Fitting an antibody to a polar loop on an I78 family peptidase inhibitor

How does an antibody hold a surface that is largely loop, where greasy, polar and charged side chains sit side by side? Any polar group it covers must give up water and find a new partner, and a charge that suits one neighbour may repel the next. That was the problem posed by this site on a peptidase inhibitor I78 family protein from Sphingomonadaceae, where a short strand lies beside a loop carrying methionine, histidine, aspartate, phenylalanine and arginine.

The target sequence was: MKSTAFTLVTASALLVACAPTTHETPTAPAAHDTTPAPHQCQPEAASKLVGHAAPDDAQVKQRTGASTIRRIAPGDMVTHDFRVERITLAIDPAGKVVQAPCG

The starting antibody Fv was: VH: QITLKESGPTLVKPTQTLTLTCTFSGFSLSEEYVAVSWIRQPPGKALEWLASIHWDDKEAYNPSLKSRLTVTKDTSKNQVVLTMTNMDPVDTATYYCARALSDILDYWGQGTLVTVSS VL: DIQMTQSPSSLSTSVGDRVTITCRASQDIADALAWYQQKPGKAPKLLIYDADKLQSGVASRFSGSGSGTDFTFTISSLQPEDVATYFCQQYFLYPLTFGQGTKLEIK

Predicted starting complex, target first:
């Protein structure tokens, strides 16, 4: 994952360009800042979906920080690329998440 | 300067095997997330993706044609080879190879028309 | 398989006009969509990738927008050299699939 192609994709996802709301608020680091970065899928959070019924899009985004959701059946052919904002949910016929990788 | 060029027969008979070679320059298949893809276009019709071969040796095939397709590479020669078995007149098309960067087809060869006729 | 449906199938308009072509995916593909230009007898040329990003060396009159299932390709002011067939491609899932194309002509 150290290719030139990944450098182009990740650069724009890491910058928080919209920070106008911070001008009037004192910013002290809180001990409870667990909010995922916008548009970045958090692998540890995503892994907690495995073994449970697949949530709807709003819940997946809220729980994992992903902004793009790819829902597949096990064995579907995913593209051979990487996106920091994407989660892939492999969902069995019973509606259970069997894999939930970020990327 | 990135270039790709397709070579091989322009006329094949039904049931024969088509072998096309893509020779490219200006990039390497050892670069991460780089692939070479094969795409065809029947006259006047939509493009159809056939297969890709990736920097890490993974192969991907269009499921509707998978039993007939094989793609291989020789990274040291900057070549990719497509083999398609049991050709039929409906397979008459212009065949392209293209560089895929994360499956975006950013550079294309000129294409080669392959006619399949009895 | 993800089906890509373009509209219209053909379009005839005047130099200087704004041209709009749409592409609809049969499921959410986020921004994993490219637009290509193909002139008669030539290979396709990439114009737009990731729905709205202009490929290097492509004229700024070309643009793209959309996400999810509905995408739009725009030529802000049609030039004579823009006579071509335009088509979209998704790269969200294999098989990679293309729209059927929109043939653009000048009146």
């Amino acid at each position: 994952m150290k290719s030139t192609a990944f450098t182009l994709v990740t650069a724009s996802a890491l910058l928080v360009a919209c920070a106008p709301t911070t001008h009037e608020t004192p910013t002290a680091p809180a001990a409870h800042d667990t909010t995922p970065a916008p548009h970045q899928c958090q692998p540890e959070a995503a892994s907690k979906l495995v073994g449970h019924a697949a949530p709807d899009d709003a819940q997946v985004k809220q729980r994992t920080g992903a902004s793009t959701i790819r829902r597949i059946a096990p064995g579907d052919m995913v593209t051979h690329d990487f996106r920091v904002e994407r989660i892939t949910l492999a969902i069995d016929p019973a509606g259970k998440v069997v894999q939930a990788p970020c990327g | 300067q990135i270039t790709l060029k397709e070579s091989g027969p322009t006329l094949v008979k039904p049931t024969q095997t088509l072998t096309l070679t893509c020779t490219f320059s200006g990039f390497s298949l050892s670069e991460e997330y780089v692939a070479v893809s094969w795409i065809r276009q029947p006259p006047g019709k939509a493009l159809e993706w056939l297969a890709s071969i990736h920097w890490d040796d993974k192969e991907a095939y269009n499921p509707s044609l998978k039993s007939r397709l094989t793609v291989t590479k020789d990274t040291s020669k900057n070549q990719v080879v497509l083999t398609m078995t049991n050709m039929d007149p409906v397979d008459t098309a212009t065949y392209y190879c293209a560089r895929a960067l994360s499956d975006i087809l950013d550079y294309w060869g000129q294409g080669t028309l392959v006619t399949v006729s009895s | 398989d993800i089906q890509m449906t373009q509209s219209p199938s053909s379009l005839s308009t005047s130099v200087g006009d704004r041209v709009t072509i749409t592409c609809r995916a049969s499921q959410d593909i986020a921004d994993a969509l490219a637009w290509y230009q193909q002139k008669p007898g030539k290979a396709p040329k990439l114009l737009i990738y990731d729905a709205d990003k202009l490929q290097s060396g492509v004229a700024s009159r070309f643009s793209g927008s959309g996400s999810g299932t509905d995408f739009t390709f725009t030529i802000s002011s049609l030039q004579p050299e823009d006579v071509a067939t335009y088509f979209c491609q998704q790269y969200f899932l294999y098989p990679l699939t293309f729209g059927q194309g929109t043939k653009l002509e000048i009146k």

Every structure and every effect on binding described here came from a prediction model, so they are plausible estimates and not measurements. Residues are numbered sequentially along each chain, without an antibody numbering scheme. Antibody residues are called heavy-chain or light-chain, and the rest belong to the target.

At the start, the heavy chain's second hypervariable loop, CDR-H2, gathered around target His80, while the light chain's CDR-L3 lay against the strand and the stretch from Met77 to His80. Each round made one mutation in the current lead, the best design so far, and was judged against it.

The first round changed light-chain Leu93 to Ile in CDR-L3, where the leucine rested against target Arg70, Ile72 and Val78. Predicted affinity was lower, and the starting design remained the lead. The variant could not be placed reliably on the target, so its contacts were unknown. Moving the branch closer to the backbone may have spoiled the fit.

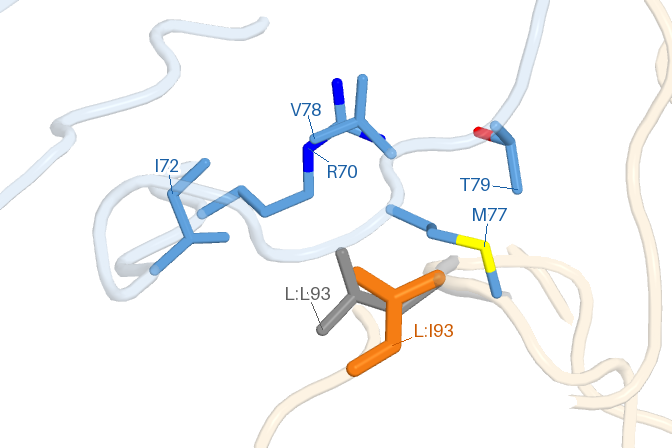
Light-chain Leu93 to Ile is overlaid on the earlier pose, with the old side chain in gray, the new one in orange, and target Arg70, Ile72, Met77, Val78 and Thr79 in blue. The close-ups each come from a single predicted structure, whose polar contacts are dashed; the description keeps to bonds found in a majority of the models.

Round two took heavy-chain Ser102 to Asn in CDR-H3. The serine only grazed target Asp81. The modelled interaction got stronger, and this variant became the current lead. In a shifted pose, the asparagine lay against Asp81 and formed a hydrogen bond to the backbone of Phe82. Its longer amide side chain probably reached a partner that the short hydroxyl could not.

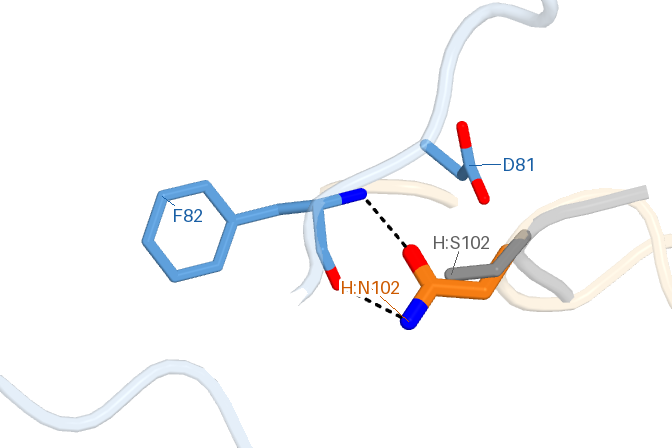
Heavy-chain Ser102 to Asn is shown beside target Asp81 and Phe82, with the old binder overlaid on the new pose.

In round three, light-chain Asp50 to Arg reversed a charge in CDR-L2, where the aspartate formed a salt bridge with target Arg83. The mutation was predicted to be tolerated, with no real gain, and was not kept. The pose moved, and the arginine sat against the like-charged Arg83 while pairing with target Glu85. With both charges on offer nearby, one salt bridge seemed to substitute for the other.

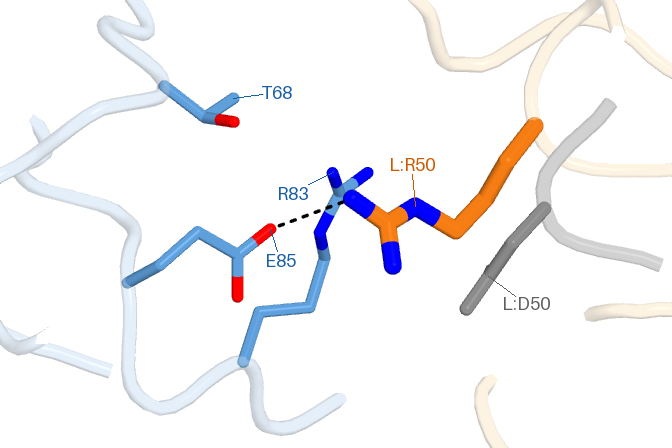
Light-chain Asp50 to Arg is shown with target Thr68, Arg83 and Glu85.

Round four changed heavy-chain Asp56 to His. This CDR-H2 aspartate touched target His80 and hydrogen-bonded to it. The mutation was predicted to weaken binding greatly, and the lead stood. No trustworthy pose emerged, but a carboxylate is a natural partner for a histidine ring, and a second, bulkier imidazole may have been unable to take over that role.

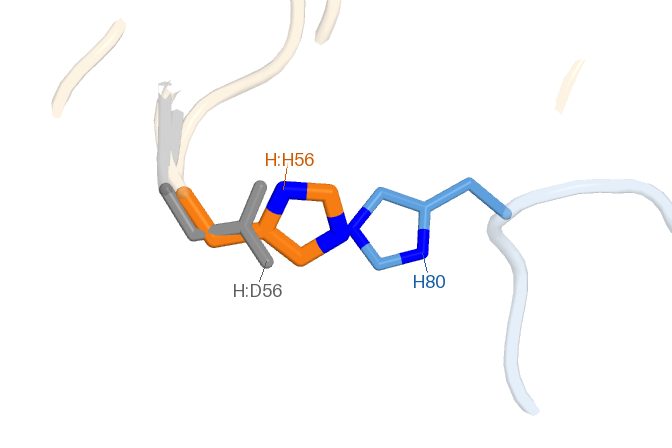
Heavy-chain Asp56 to His is overlaid on the earlier pose next to target His80.

Nearby in the same loop, round five tried heavy-chain Lys58 to Leu. The lysine also leaned on target His80. Predicted affinity was essentially unchanged, so the lysine stayed. Leucine kept the His80 contact, suggesting that a hydrocarbon surface was enough here. As the pose adjusted, light-chain Tyr91 gained a backbone hydrogen bond to target Thr79, but light-chain Asp31 and Lys53 came near like charges on target Glu85 and Arg83, respectively. These effects may have cancelled.

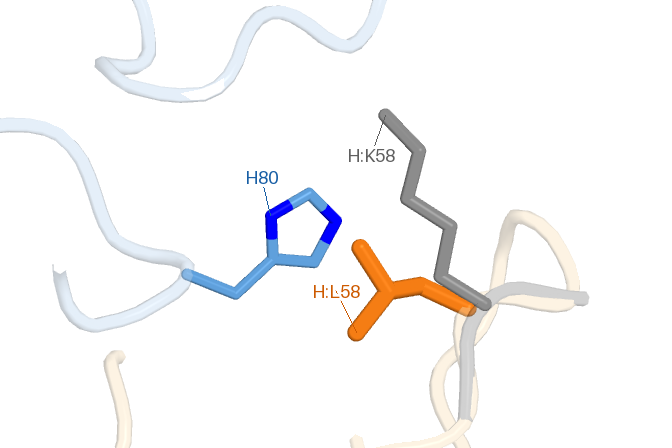
Heavy-chain Lys58 to Leu is shown by target His80, with the old binder overlaid on the new pose.

Round six changed light-chain Leu93 to Thr. In the current lead, this leucine lay against target Val78. Predicted affinity was much lower, and the variant was set aside without a dependable pose to inspect. Threonine is smaller and more polar than leucine and, like isoleucine, branches at its first side-chain carbon. Together, the two replacements suggested that both leucine's shape and its greasiness mattered.

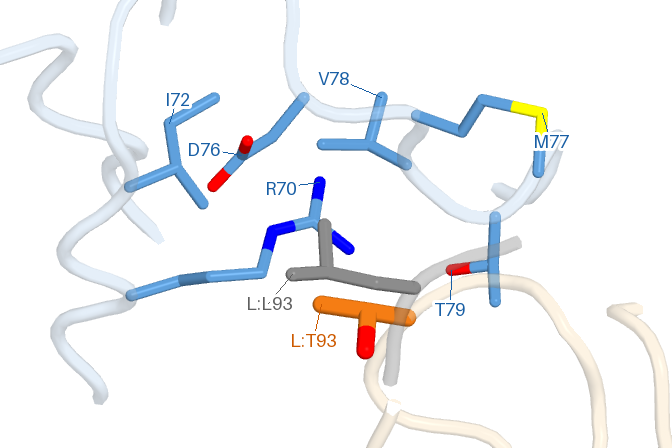
Light-chain Leu93 to Thr is shown among target Arg70, Ile72, Asp76, Met77, Val78 and Thr79.

Round seven brought heavy-chain Asp103 to Glu in CDR-H3. The aspartate touched target Thr79 and hydrogen-bonded to the backbone of His80, close to the negative charge of Asp81. This mutation was predicted to boost binding greatly, and it joined heavy-chain Asn102 in the lead. In the altered pose, glutamate kept the backbone hydrogen bond and lay along Thr79, His80 and Asp81, without the close approach of like charges. One extra methylene apparently added packing while letting the carboxylates sit farther apart.

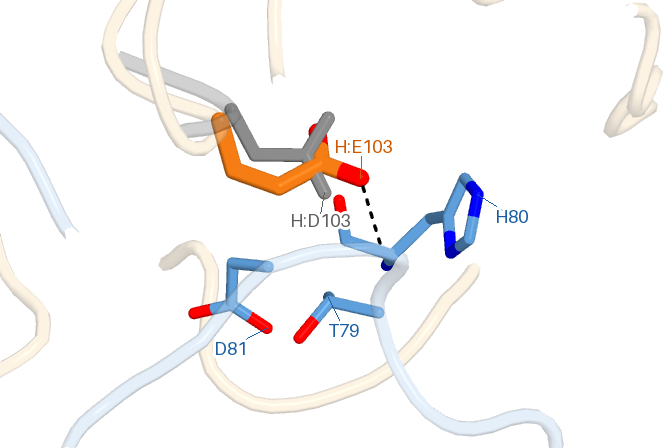
Heavy-chain Asp103 to Glu is shown with target Thr79, His80 and Asp81, with the old binder overlaid on the new pose.

Next door, round eight changed heavy-chain Ile104 to Thr. The isoleucine had no consistent contact with the target. The modelled interaction got weaker, and the mutation was dropped. Threonine made no lasting contact either, although the pose moved and light-chain Tyr91 gained a backbone hydrogen bond to target Thr79. The contacts did not explain the loss; perhaps isoleucine helped support the shape of CDR-H3.

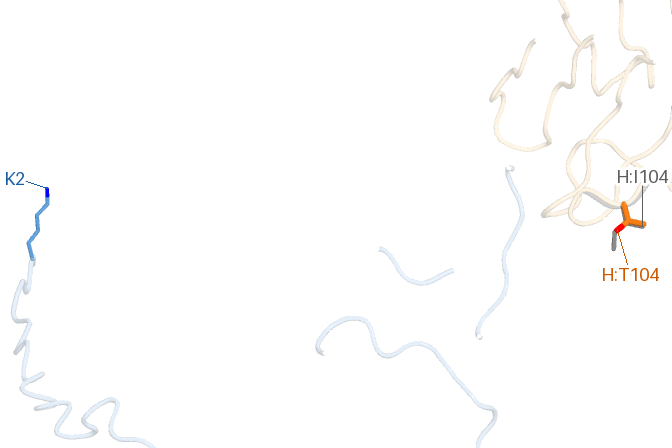
Heavy-chain Ile104 to Thr is shown with target Lys2.

Round nine took heavy-chain Asn102 to Tyr. The asparagine touched target Asp81 and hydrogen-bonded to the Phe82 backbone. The change was predicted to be severely damaging, and asparagine was retained. In a shifted pose, tyrosine lay against both Asp81 and Phe82, but the hydrogen bond was gone. A broad aromatic surface seemed a poor exchange for a well-placed amide.

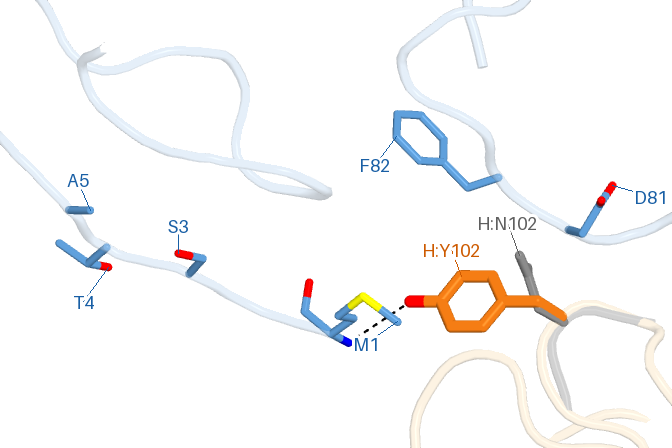
Heavy-chain Asn102 to Tyr is shown with target Asp81 and Phe82 and residues from the target's amino terminus.

Round ten moved to CDR-L1 with light-chain Ala30 to Thr. The alanine just brushed target Thr68 on the strand. Predicted affinity was higher, and the mutation was carried forward into the current lead. Threonine settled against Thr68 and the pose shifted, with light-chain Tyr91 forming a backbone hydrogen bond to target Thr79 and light-chain Leu93 reaching target Asp76. The larger side chain probably filled spare room, and the adjustments elsewhere may have contributed.

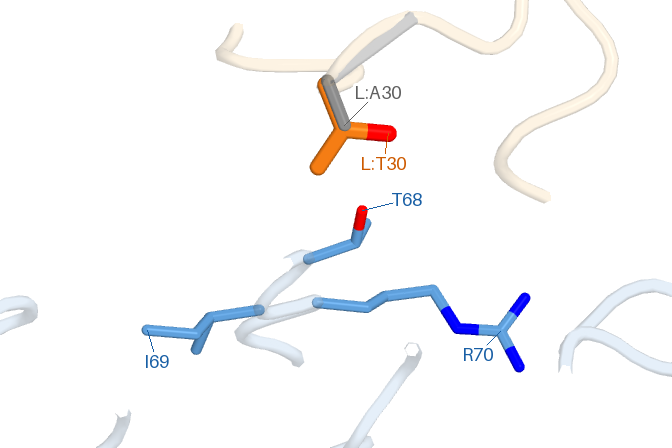
Light-chain Ala30 to Thr is shown by target Thr68, Ile69 and Arg70, with the old binder overlaid on the new pose.

In round eleven the mutation was heavy-chain Glu103 to Gly. The glutamate spanned target Thr79, His80 and Asp81 and hydrogen-bonded to the His80 backbone. The modelled interaction got far weaker, leaving the lead as it was. Glycine scarcely reached Asp81, and hydrogen bonds disappeared elsewhere too: heavy-chain Asn102 to target Phe82, light-chain Phe92 to target Arg70, and light-chain Tyr94 to target His80. Removing the side chain, and perhaps loosening the loop, appeared to unsettle both chains at the interface.

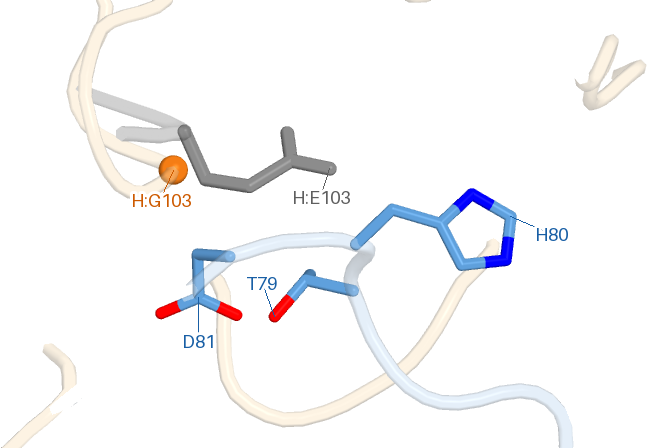
Heavy-chain Glu103 to Gly is shown with target Thr79, His80 and Asp81.

Round twelve changed light-chain Gln55 to His, at a CDR-L2 position with no persistent target contact. Predicted binding stayed about level, and the glutamine was kept. Histidine found no partner on the target either, presumably because this position lay too far from it.

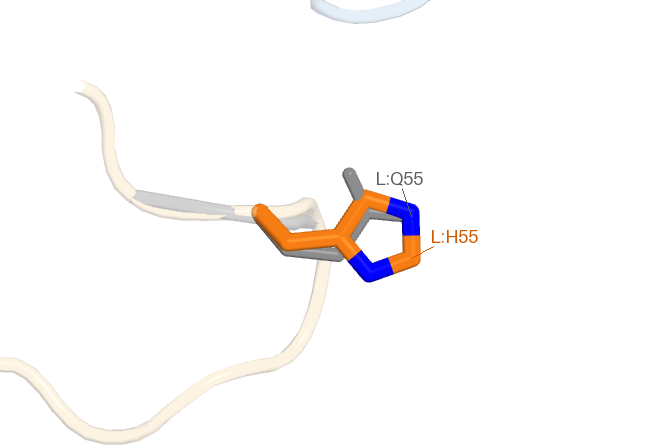
Light-chain Gln55 to His is shown with the old binder overlaid on the new pose and no target residue near enough to draw.

Round thirteen tried heavy-chain Leu101 to Ser. This CDR-H3 leucine did not regularly touch the target. The mutation was predicted to be tolerated, but it did not displace the lead. The pose moved, and serine likewise stayed out of steady contact, suggesting that the interface did not depend on a large greasy group here.

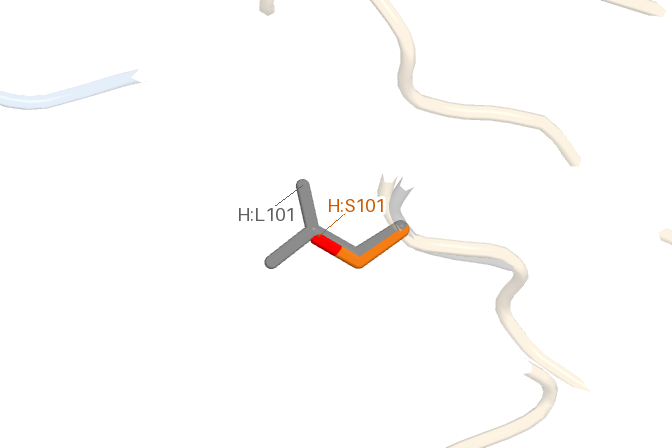
Heavy-chain Leu101 to Ser is shown with the old binder overlaid on the new pose and no target residue within drawing range.

Round fourteen returned to CDR-H2 with heavy-chain Asp56 to Leu. The aspartate still lay against target His80 and hydrogen-bonded to it. The replacement was predicted to diminish binding and was not adopted. Leucine made no stable target contact, and heavy-chain Trp55 and Glu103 lost their packing against His80, although light-chain Tyr94 gained a hydrogen bond to it. Taken with the earlier histidine variant, this suggested that the small carboxylate helped seat His80 among its neighbours.

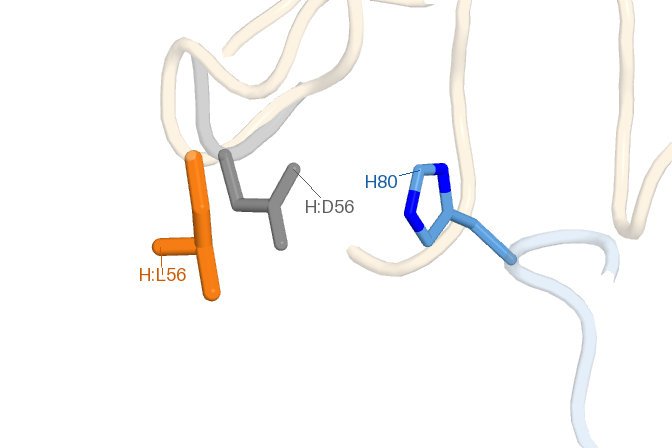
Heavy-chain Asp56 to Leu is shown with target His80.

Round fifteen changed light-chain Tyr94 to Ser in CDR-L3. The tyrosine covered target Met77, Val78 and Thr79, hydrogen-bonded to the His80 backbone, and paired its own backbone with that of Met77. Predicted affinity was far lower, so the tyrosine stayed. In a shifted pose, serine preserved only the packing and backbone pairing with Met77, and light-chain Tyr91 lost its hydrogen bond to Thr79. The ring probably served both as a packing surface and as a spacer that carried the hydroxyl out to His80.

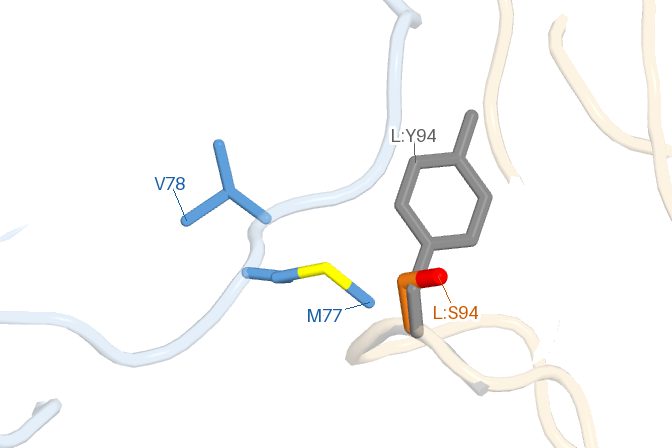
Light-chain Tyr94 to Ser is shown beside target Met77 and Val78, with the old binder overlaid on the new pose.

Round sixteen took heavy-chain Leu101 to Arg, where the leucine still had no settled contact with the target. The modelled interaction was about as strong as before, and the lead was unchanged. Arginine did not engage the target either. Since a small polar residue and a long charged one were both accepted, this side chain probably pointed away from the interface.

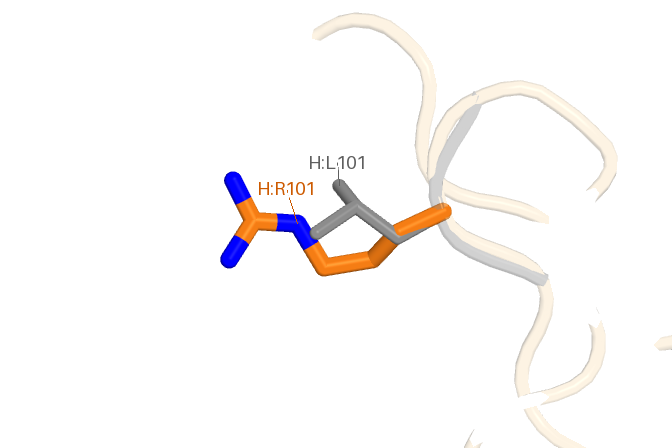
Heavy-chain Leu101 to Arg is shown with the old binder overlaid on the new pose and no target residue close enough to appear.

Round seventeen changed heavy-chain Asn102 to Ser, the starting residue. The asparagine lay against target Asp81 and hydrogen-bonded to the Phe82 backbone. The reversal was predicted to weaken binding sharply and was not kept. The pose shifted, and serine only skimmed Asp81, with no bond to Phe82. Both a smaller and a larger residue had now lost that bond, which pointed to asparagine's reach and hydrogen-bonding geometry as the likely explanation.

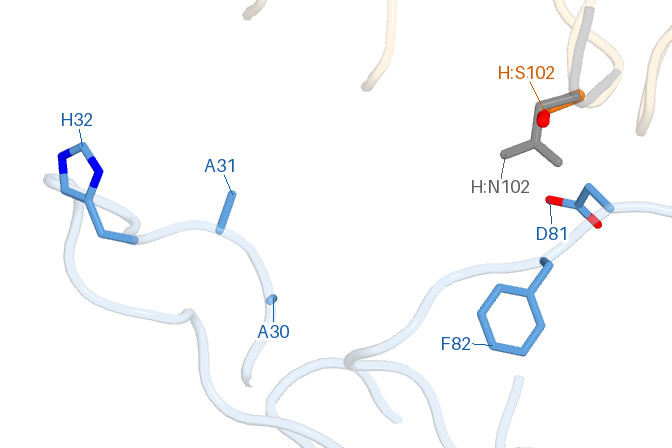
Heavy-chain Asn102 to Ser is shown with target Asp81 and Phe82, along with target Ala30, Ala31 and His32.

The best design of the series carried heavy-chain Ser102 to Asn, heavy-chain Asp103 to Glu and light-chain Ala30 to Thr. Its predicted affinity was much higher than that of the start, and its interface was modelled with confidence.

Its sequence was: VH: QITLKESGPTLVKPTQTLTLTCTFSGFSLSEEYVAVSWIRQPPGKALEWLASIHWDDKEAYNPSLKSRLTVTKDTSKNQVVLTMTNMDPVDTATYYCARALNEILDYWGQGTLVTVSS VL: DIQMTQSPSSLSTSVGDRVTITCRASQDITDALAWYQQKPGKAPKLLIYDADKLQSGVASRFSGSGSGTDFTFTISSLQPEDVATYFCQQYFLYPLTFGQGTKLEIK

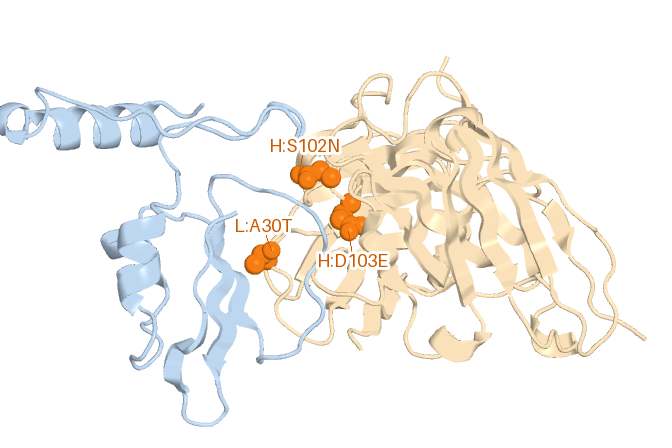
The whole final complex is shown with the target in pale blue, the binder in pale orange, and the side chains that differ from the start as orange spheres.

So what did this target want from a binder? The predictions favored side chains of suitable length to hydrogen-bond to the loop's exposed backbone while lying along it. That meant asparagine at heavy-chain 102 for target Phe82, and glutamate at heavy-chain 103 and tyrosine at light-chain 94 for target His80. They also favored aspartate at heavy-chain 56 for the His80 side chain, leucine at light-chain 93 against target Val78, and threonine over alanine at light-chain 30 against target Thr68.

The predictions left some freedom at heavy-chain 58 and 101 and at light-chain 50 and 55. They argued against shortening the side chains that reached the target's backbone, trading the amide at heavy-chain 102 for a ring, replacing the acid at heavy-chain 56, or putting a beta-branched residue at light-chain 93. They also preferred isoleucine to threonine at heavy-chain 104, so a residue with no steady contact on the target was not always free to change.